Q: What is the target?

A: It is a two-component system response regulator from Caenispirillum, or possibly one domain of it.

Q: The target sequence is: MNAQPLFLLVEDNRDDAELTREALKEADPRVTLEWARDGEECLEYLRGDKPEPDLILLDLNMPRMDGREALREIKGNEAWRHIPVVILTTSEAEADVMESYRHFANAYMVKPITIDDLIDIMTQLSTFWLNSFLRRPAAI

The starting 68-residue minibinder is: GLSKREIKRYIKTWGMLFDLLYSHFLDLVEEYIDRGASAEAIRELERQYERTKRELEEEFERFLRENL

Predicted structure:
């Protein structure tokens, strides 16, 4: 069922998660945002019976479980490796250190400071990605 | 008018979208191969990627013209 687009946010900070939810609601209210508090909850979501995300937003800077571990599990799993993953980072310096991990993720972005910037980014992301002509494999 | 800061942020977001598109395309090619897709199916996927990339390039070029 592809009736409702879905993003999965992996973010341990509740305030950041709520800000992202608010920004996405403003940008495209038809998109459902599911929230996993860490990499283990993300993997539990993917193992479960819930709808597969169209996109995973993964914060690498989590104190309990390294987002790098979750990323490796997702991209190493035949059932999940096709799911696009965008890394959220706090700074350009962190992004540079993470460059060796870019080959596992699909893209990265620096989290913006203001809600208006976040709304703009979510608008670009949802508009482009959800209207992309590039299709996932259905059944072959 | 957008400020210089806003223009730079939009440009970075465009860069992220190009990265996302290309990397996702490569993931899909690998998935198609793993599922035994024909060469014709993979070529059609490639054509879809090229069309989508061109549309994104046109939008980015329009953004540059309107804001620079």
């Amino acid at each position: 069922m592809n009736a409702q687009p879905l993003f999965l946010l992996v973010e341990d900070n509740r305030d950041d998660a709520e800000l992202t939810r608010e920004a996405l609601k403003e940008a495209d209210p038809r998109v459902t945002l599911e929230w996993a508090r860490d990499g283990e909850e993300c993997l539990e979501y993917l193992r479960g019976d819930k709808p597969e995300p169209d996109l995973i937003l993964l914060d690498l800077n989590m104190p309990r479980m390294d987002g790098r571990e979750a990323l490796r599990e997702i991209k190493g799993n035949e059932a999940w490796r096709h799911i696009p993953v965008v890394i959220l980072t706090t700074s350009e310096a962190e992004a540079d250190v993470m460059e060796s991990y870019r080959h596992f993720a699909n893209a990265y972005m620096v989290k913006p400071i203001t809600i208006d910037d976040l709304i703009d980014i979510m608008t670009q992301l949802s508009t482009f990605w959800l209207n992309s002509f590039l299709r996932r494999p259905a059944a072959i | 008018g957008l400020s210089k800061r806003e223009i730079k942020r939009y440009i970075k977001t465009w860069g992220m979208l190009f990265d996302l598109l290309y990397s996702h395309f490569l993931d899909l090619v690998e998935e198609y191969i793993d599922r035994g897709a024909s060469a014709e199916a993979i070529r059609e996927l490639e054509r879809q990627y090229e069309r989508t990339k061109r549309e994104l390039e046109e939008e980015f070029e329009r953004f540059l013209r309107e804001n620079l």

Where do they meet?

A: The binder's first helix, backed by its second, crosses a hydrophobic patch around target V86, F128 and L134. Target D117 and D120 lie at one end, K75 and R81 at the other. All structures and changes in binding here are computed, with no measurement to confirm them.

Q: With the start as the incumbent, or best design so far, what does L to R at binder position 20 do?

A: The mutant ranks far worse. L20 rests against target L55, V86 and W129, whereas with arginine the binder cannot be placed reliably. Burying a charge in that greasy patch is probably costly.

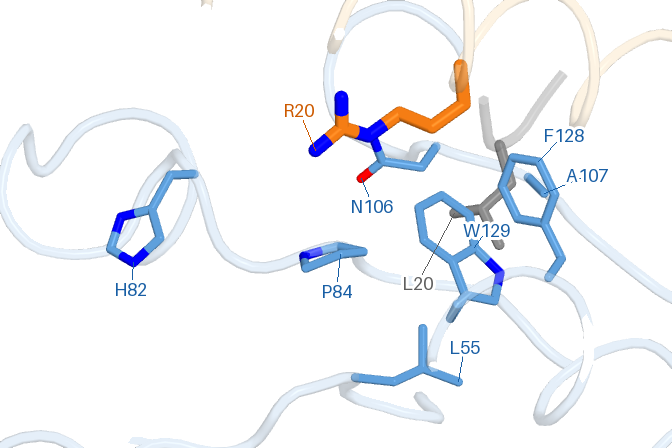
L to R at position 20 near target L55 and W129, with the old side chain gray, the new one orange and target residues blue. These views use one predicted model apiece and draw its polar contacts as dashes; the text goes by what most predictions agree on, which may be fewer bonds.

Q: What about H to I at position 24 with L to M at position 45?

A: The pair is predicted to be very damaging. Binder H24 touches target P84, W129 and L134, and binder L45 also meets L134. The mutant has no dependable pose, so neither substitution can be singled out.

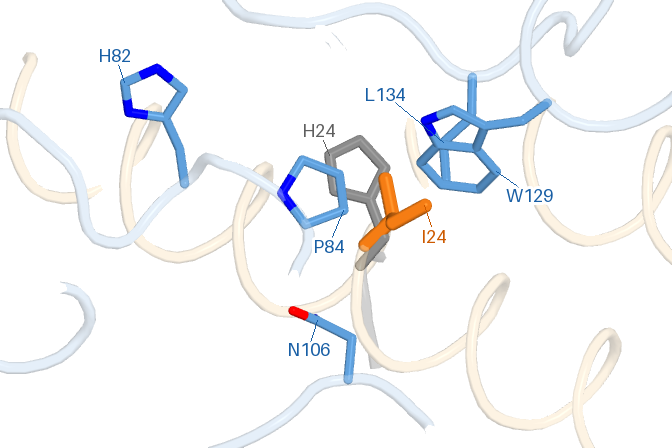
H to I at position 24, overlaid on the earlier pose, near target P84, W129 and L134.

Q: And W to F at position 14 with E to D at position 30?

A: This ranks better and becomes the incumbent. Either ring at 14 only grazes target Q124, while the shorter acid gives up a salt bridge to target R81. The contacts do not explain the gain.

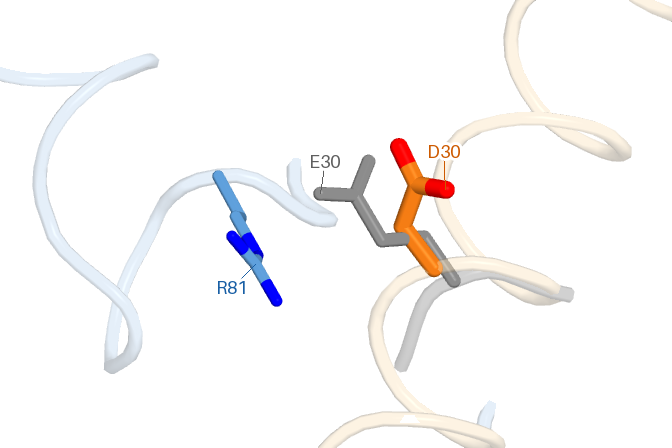
E to D at position 30 beside target R81.

Q: How about Y to R at position 10, S to T at position 23 and Y to M at position 32?

A: Together they are predicted to be advantageous, and all carry forward. R10 forms a salt bridge with target D120, where tyrosine only made contact. T23 keeps serine's hydrogen bond to target N106 and adds one to its backbone, while M32 retains target I140 but leaves P137. The new polar bonds may help, though none is tested alone.

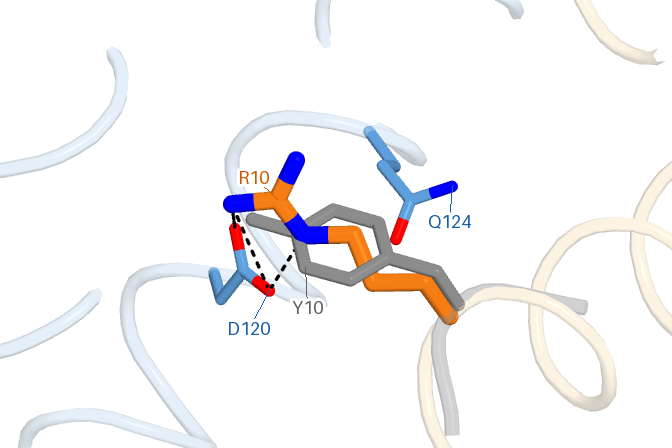
Y to R at position 10 with target D120 and Q124.

Q: What follows from L to F at position 17 and D to R at position 30?

A: By the model, this mutant is less likely to bind. F17 meets target Q124, L125 and F128 just as leucine does, but R30 brings a positive charge close to target R81. Repulsion is plausible, although the larger ring could also matter.

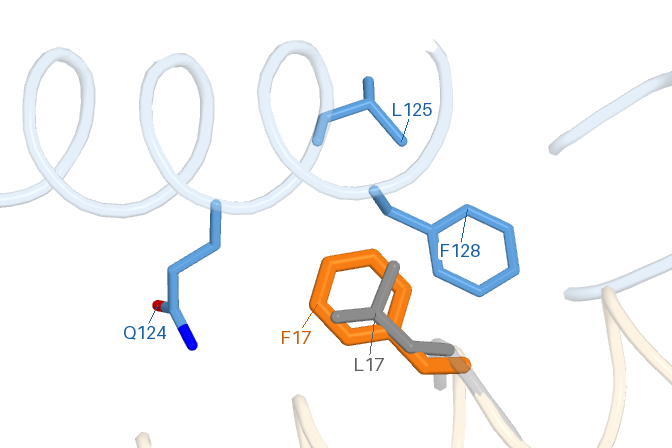
L to F at position 17 among target Q124, L125 and F128.

Q: And L to V at position 20?

A: It ranks far worse. Leucine sits against target V86, N106 and W129, while valine scarcely reaches the surface, and binder M16 loses target M109. Being hydrophobic seems insufficient here without leucine's reach.

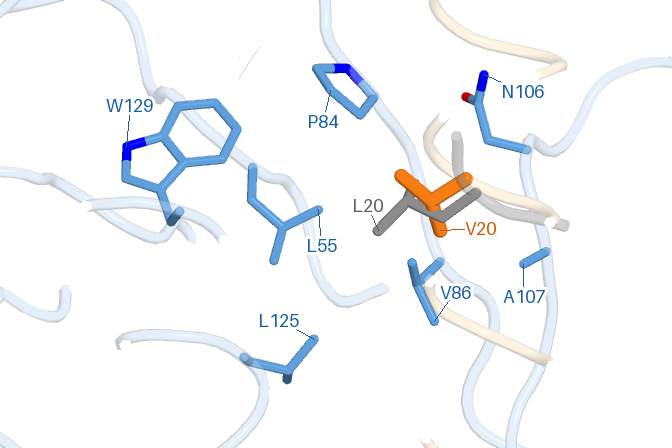
L to V at position 20 near target V86, N106 and W129.

Q: What does F to N at position 14 do?

A: This substitution is predicted to be highly damaging. Both residues merely brush target Q124, and binder H24 loses target F133, which hardly explains so large a drop. Phenylalanine may support the binder's own fold, whereas asparagine is polar and a poor helix former.

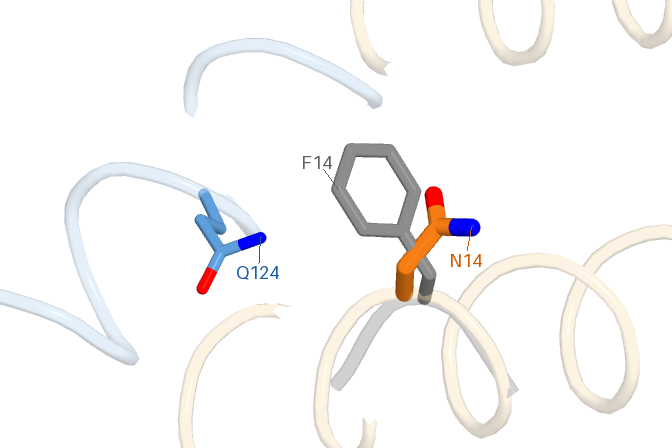
F to N at position 14 beside target Q124.

Q: What about D to E at position 30?

A: It is predicted to be tolerated, ranking about level, so the incumbent keeps D30. Either acid only skims target R81 here. That hints that the earlier paired gain comes from F14, although the surrounding sequence now differs.

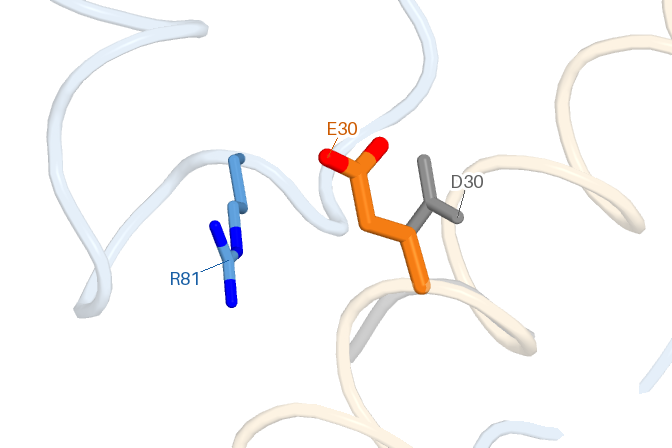
D to E at position 30 beside target R81.

Q: Take D to E at position 19, H to A at position 24, E to Y at position 46 and T to K at position 52. What happens?

A: The mutant ranks worse. Alanine loses histidine's packing against target P84, W129 and F133. E19 gains a salt bridge to target R102, K52 shifts a hydrogen bond from the backbone of target S132 to that of N131, and position 46 makes no lasting contact either way. The missing ring is a reasonable but unproven suspect.

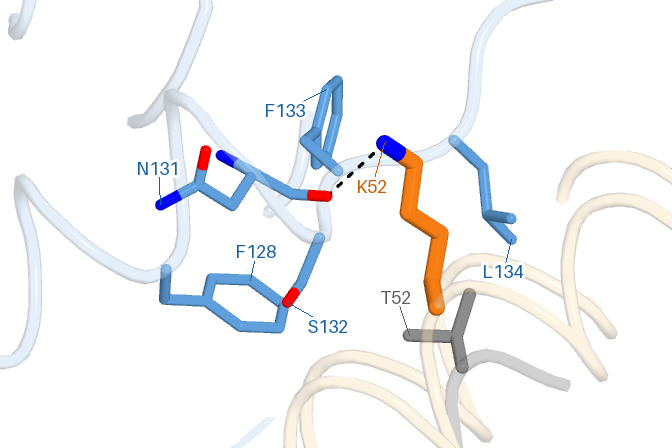
T to K at position 52 near target F128, N131 and S132.

Q: And R to Q at position 9 with L to V at position 17?

A: Binding becomes less likely, by the model. Glutamine forfeits salt bridges to target D117 and D120, and valine keeps target F128 but loses Q124 and L125. Either lost charge pairing or thinner packing could be responsible.

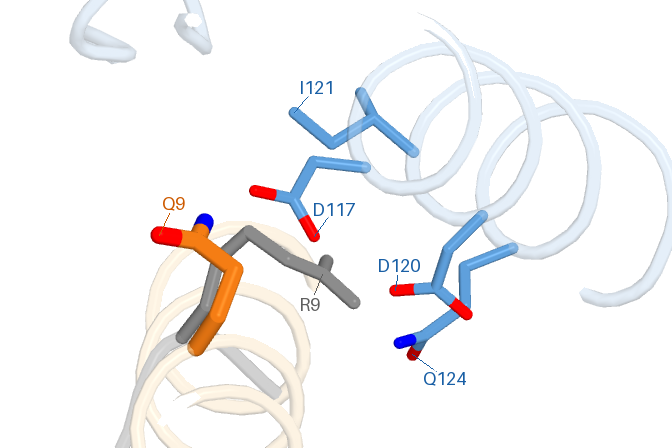
R to Q at position 9 with target D117, D120 and I121.

Q: How do R to K at position 10, F to H at position 14 and H to F at position 24 fare?

A: They rank far worse. Lysine loses the salt bridge to target D120, and H14 has no lasting target contact. F24 keeps histidine's packing partners, though binder L20 slips off target N106. A more polar residue at 14 echoes the asparagine result, but the blame may be shared.

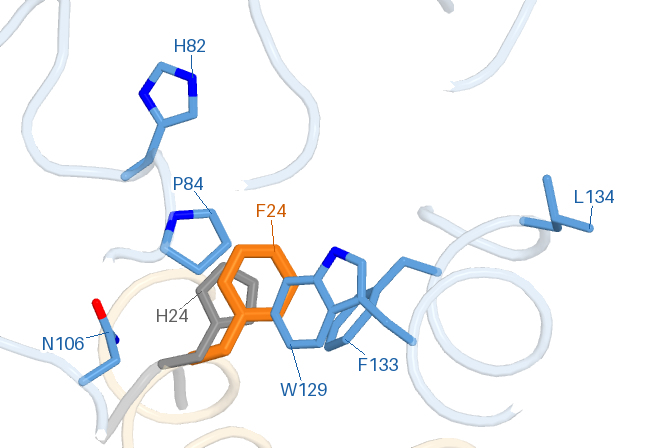
H to F at position 24 among target P84, W129 and F133.

Q: What of R to Y at position 5, F to E at position 14, L to I at position 21 and H to F at position 24?

A: By the model, this mutant is much less likely to bind. Y5 trades a salt bridge with target D117 for a hydrogen bond, and binder R10 loses its bridge to target D120. I21 still meets target F128, while F24 exchanges target F133 for L134, R135 and R136. E14 makes no steady contact, so losing phenylalanine may again harm the binder itself.

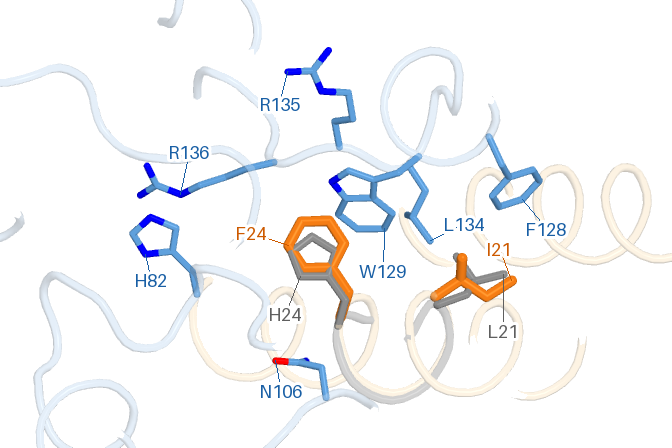
H to F at position 24 and L to I at position 21 near target F128, W129 and L134.

Q: And E to D at position 31?

A: It ranks better and becomes the incumbent. Glutamate only brushes target E78 and H82, whereas aspartate settles against H82 and forms a salt bridge with target R136. The shorter side chain apparently fits this spot more closely.

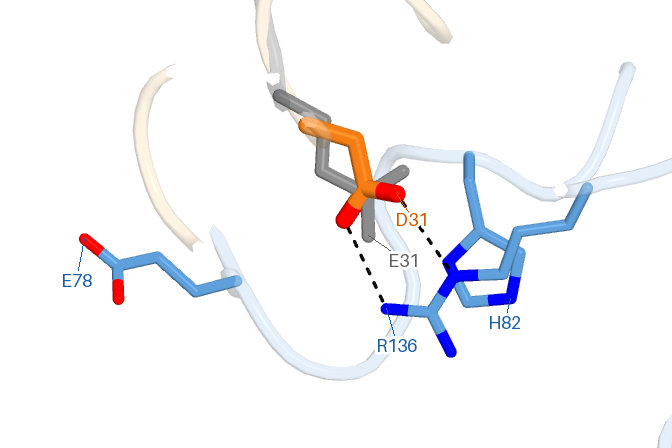
E to D at position 31 with target E78, H82 and R136.

Q: What about K to E at position 4, D to E at position 19, D to L at position 31 and T to K at position 52?

A: The set is predicted to be advantageous and carries forward. L31 gives up the bridge to target R136 but lies against target E78, R81, H82 and I140, so broader packing may compensate. E19 meets target A107, K52 trades target F128 and a hydrogen bond for contact with F133 and L134, and position 4 stays off the interface. None earns sole credit, but E19 and K52 also appear in the poorer mutant carrying A24, which adds to the suspicion of that alanine.

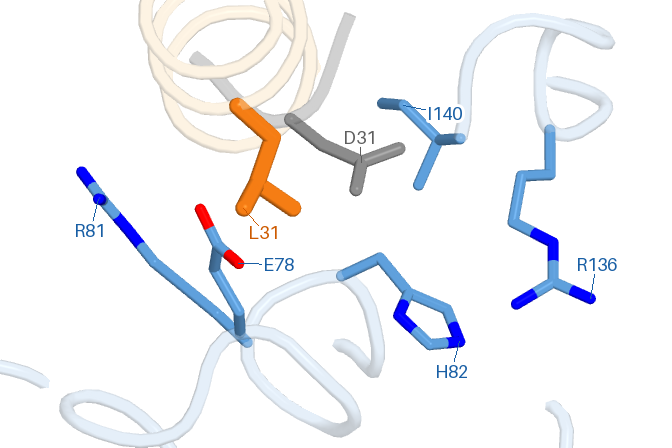
D to L at position 31 among target E78, R81, H82 and I140.

Q: How about L to F at position 17, L to F at position 20, M to P at position 32 and E to L at position 55?

A: This mutant ranks far worse. No trustworthy pose emerges, so its contacts are unknown. Phenylalanine may overfill the space binder L20 occupies beside target V86 and F128, and proline may disrupt the helix where M32 meets target P137 and I140.

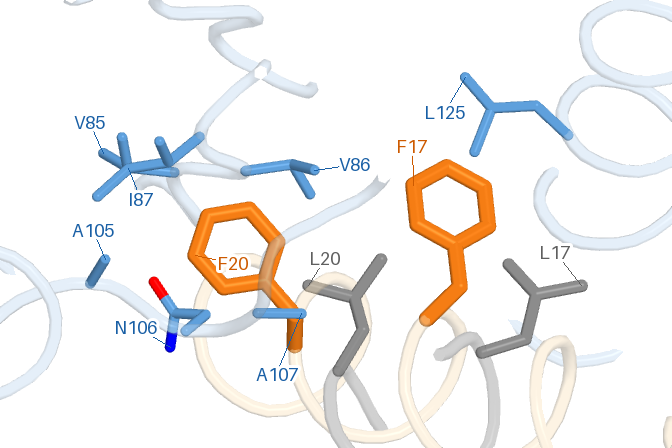
L to F at positions 17 and 20, overlaid on the earlier pose, near target V86, N106 and L125.

Q: And R to H at position 10, D to T at position 30 and D to E at position 34?

A: The ranking is essentially unchanged, and the incumbent stays. H10 loses the salt bridge to target D120 but still touches it and Q124. T30 drops its bridge to target R81, while position 34 keeps its own. The lost bridges seem dispensable in this setting.

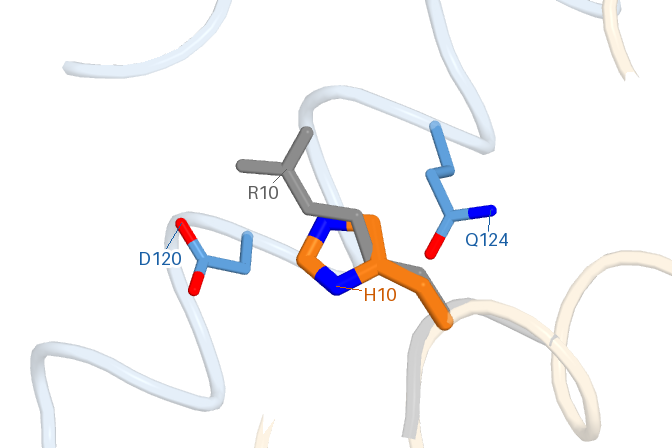
R to H at position 10 with target D120 and Q124.

Q: What do H to A at position 24, L to Y at position 31 and M to R at position 32 do?

A: They are predicted to be damaging. A24 loses a hydrogen bond to the backbone of target H82 and packing against F133 and L134. Y31 retains only target H82, and R32 loosens contact with target P137 and I140. Any of these losses could contribute.

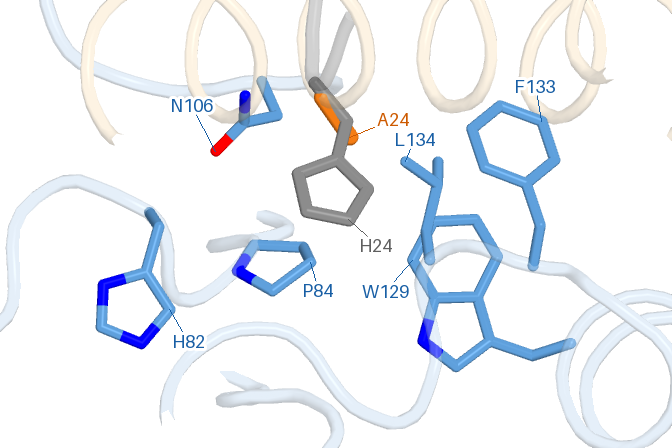
H to A at position 24 near target H82, P84, F133 and L134.

Q: Which design is best overall?

A: It is the incumbent, carrying E4, R10, F14, E19, T23, D30, L31, M32 and K52, and it ranks far better than the start. Its sequence is: GLSEREIKRRIKTFGMLFELLYTHFLDLVDLMIDRGASAEAIRELERQYERKKRELEEEFERFLRENL

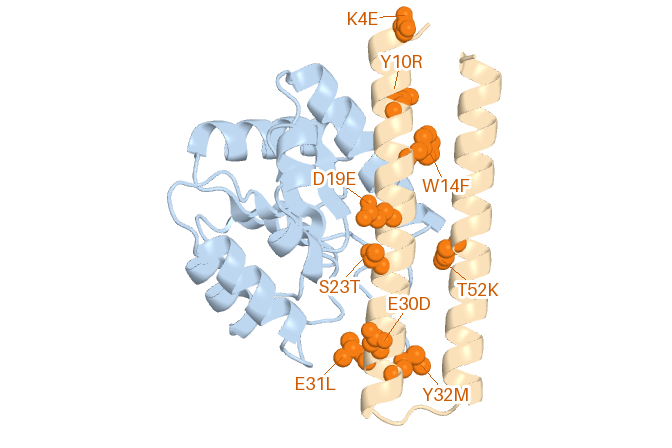
The whole final complex, with the target pale blue, the binder pale orange and side chains that differ from the start as orange spheres.

Q: What does this target want from a binder?

A: The predictions favor a helix with a hydrophobic middle, where binder M16, L17, L20 and L21 cover the patch around target V86 and F128. The clearest preferences are leucine at 20 and phenylalanine at 14, although F14 hardly touches the target. Histidine at 24 also looks preferred, but its replacements always come with other substitutions.

Around that core, they favor basic residues at binder 5 and 9 facing target D117, hydrogen bonding from binder 23 and 27 to target N106, and nonpolar side chains at binder 28, 31 and 32 near target H82, P137 and I140. Binder positions 10 and 30 allow some variety. The predictions argue against a charged or shorter residue at 20 and a polar one at 14, and more tentatively against alanine at 24, a positive charge facing target R81 and proline within the helix.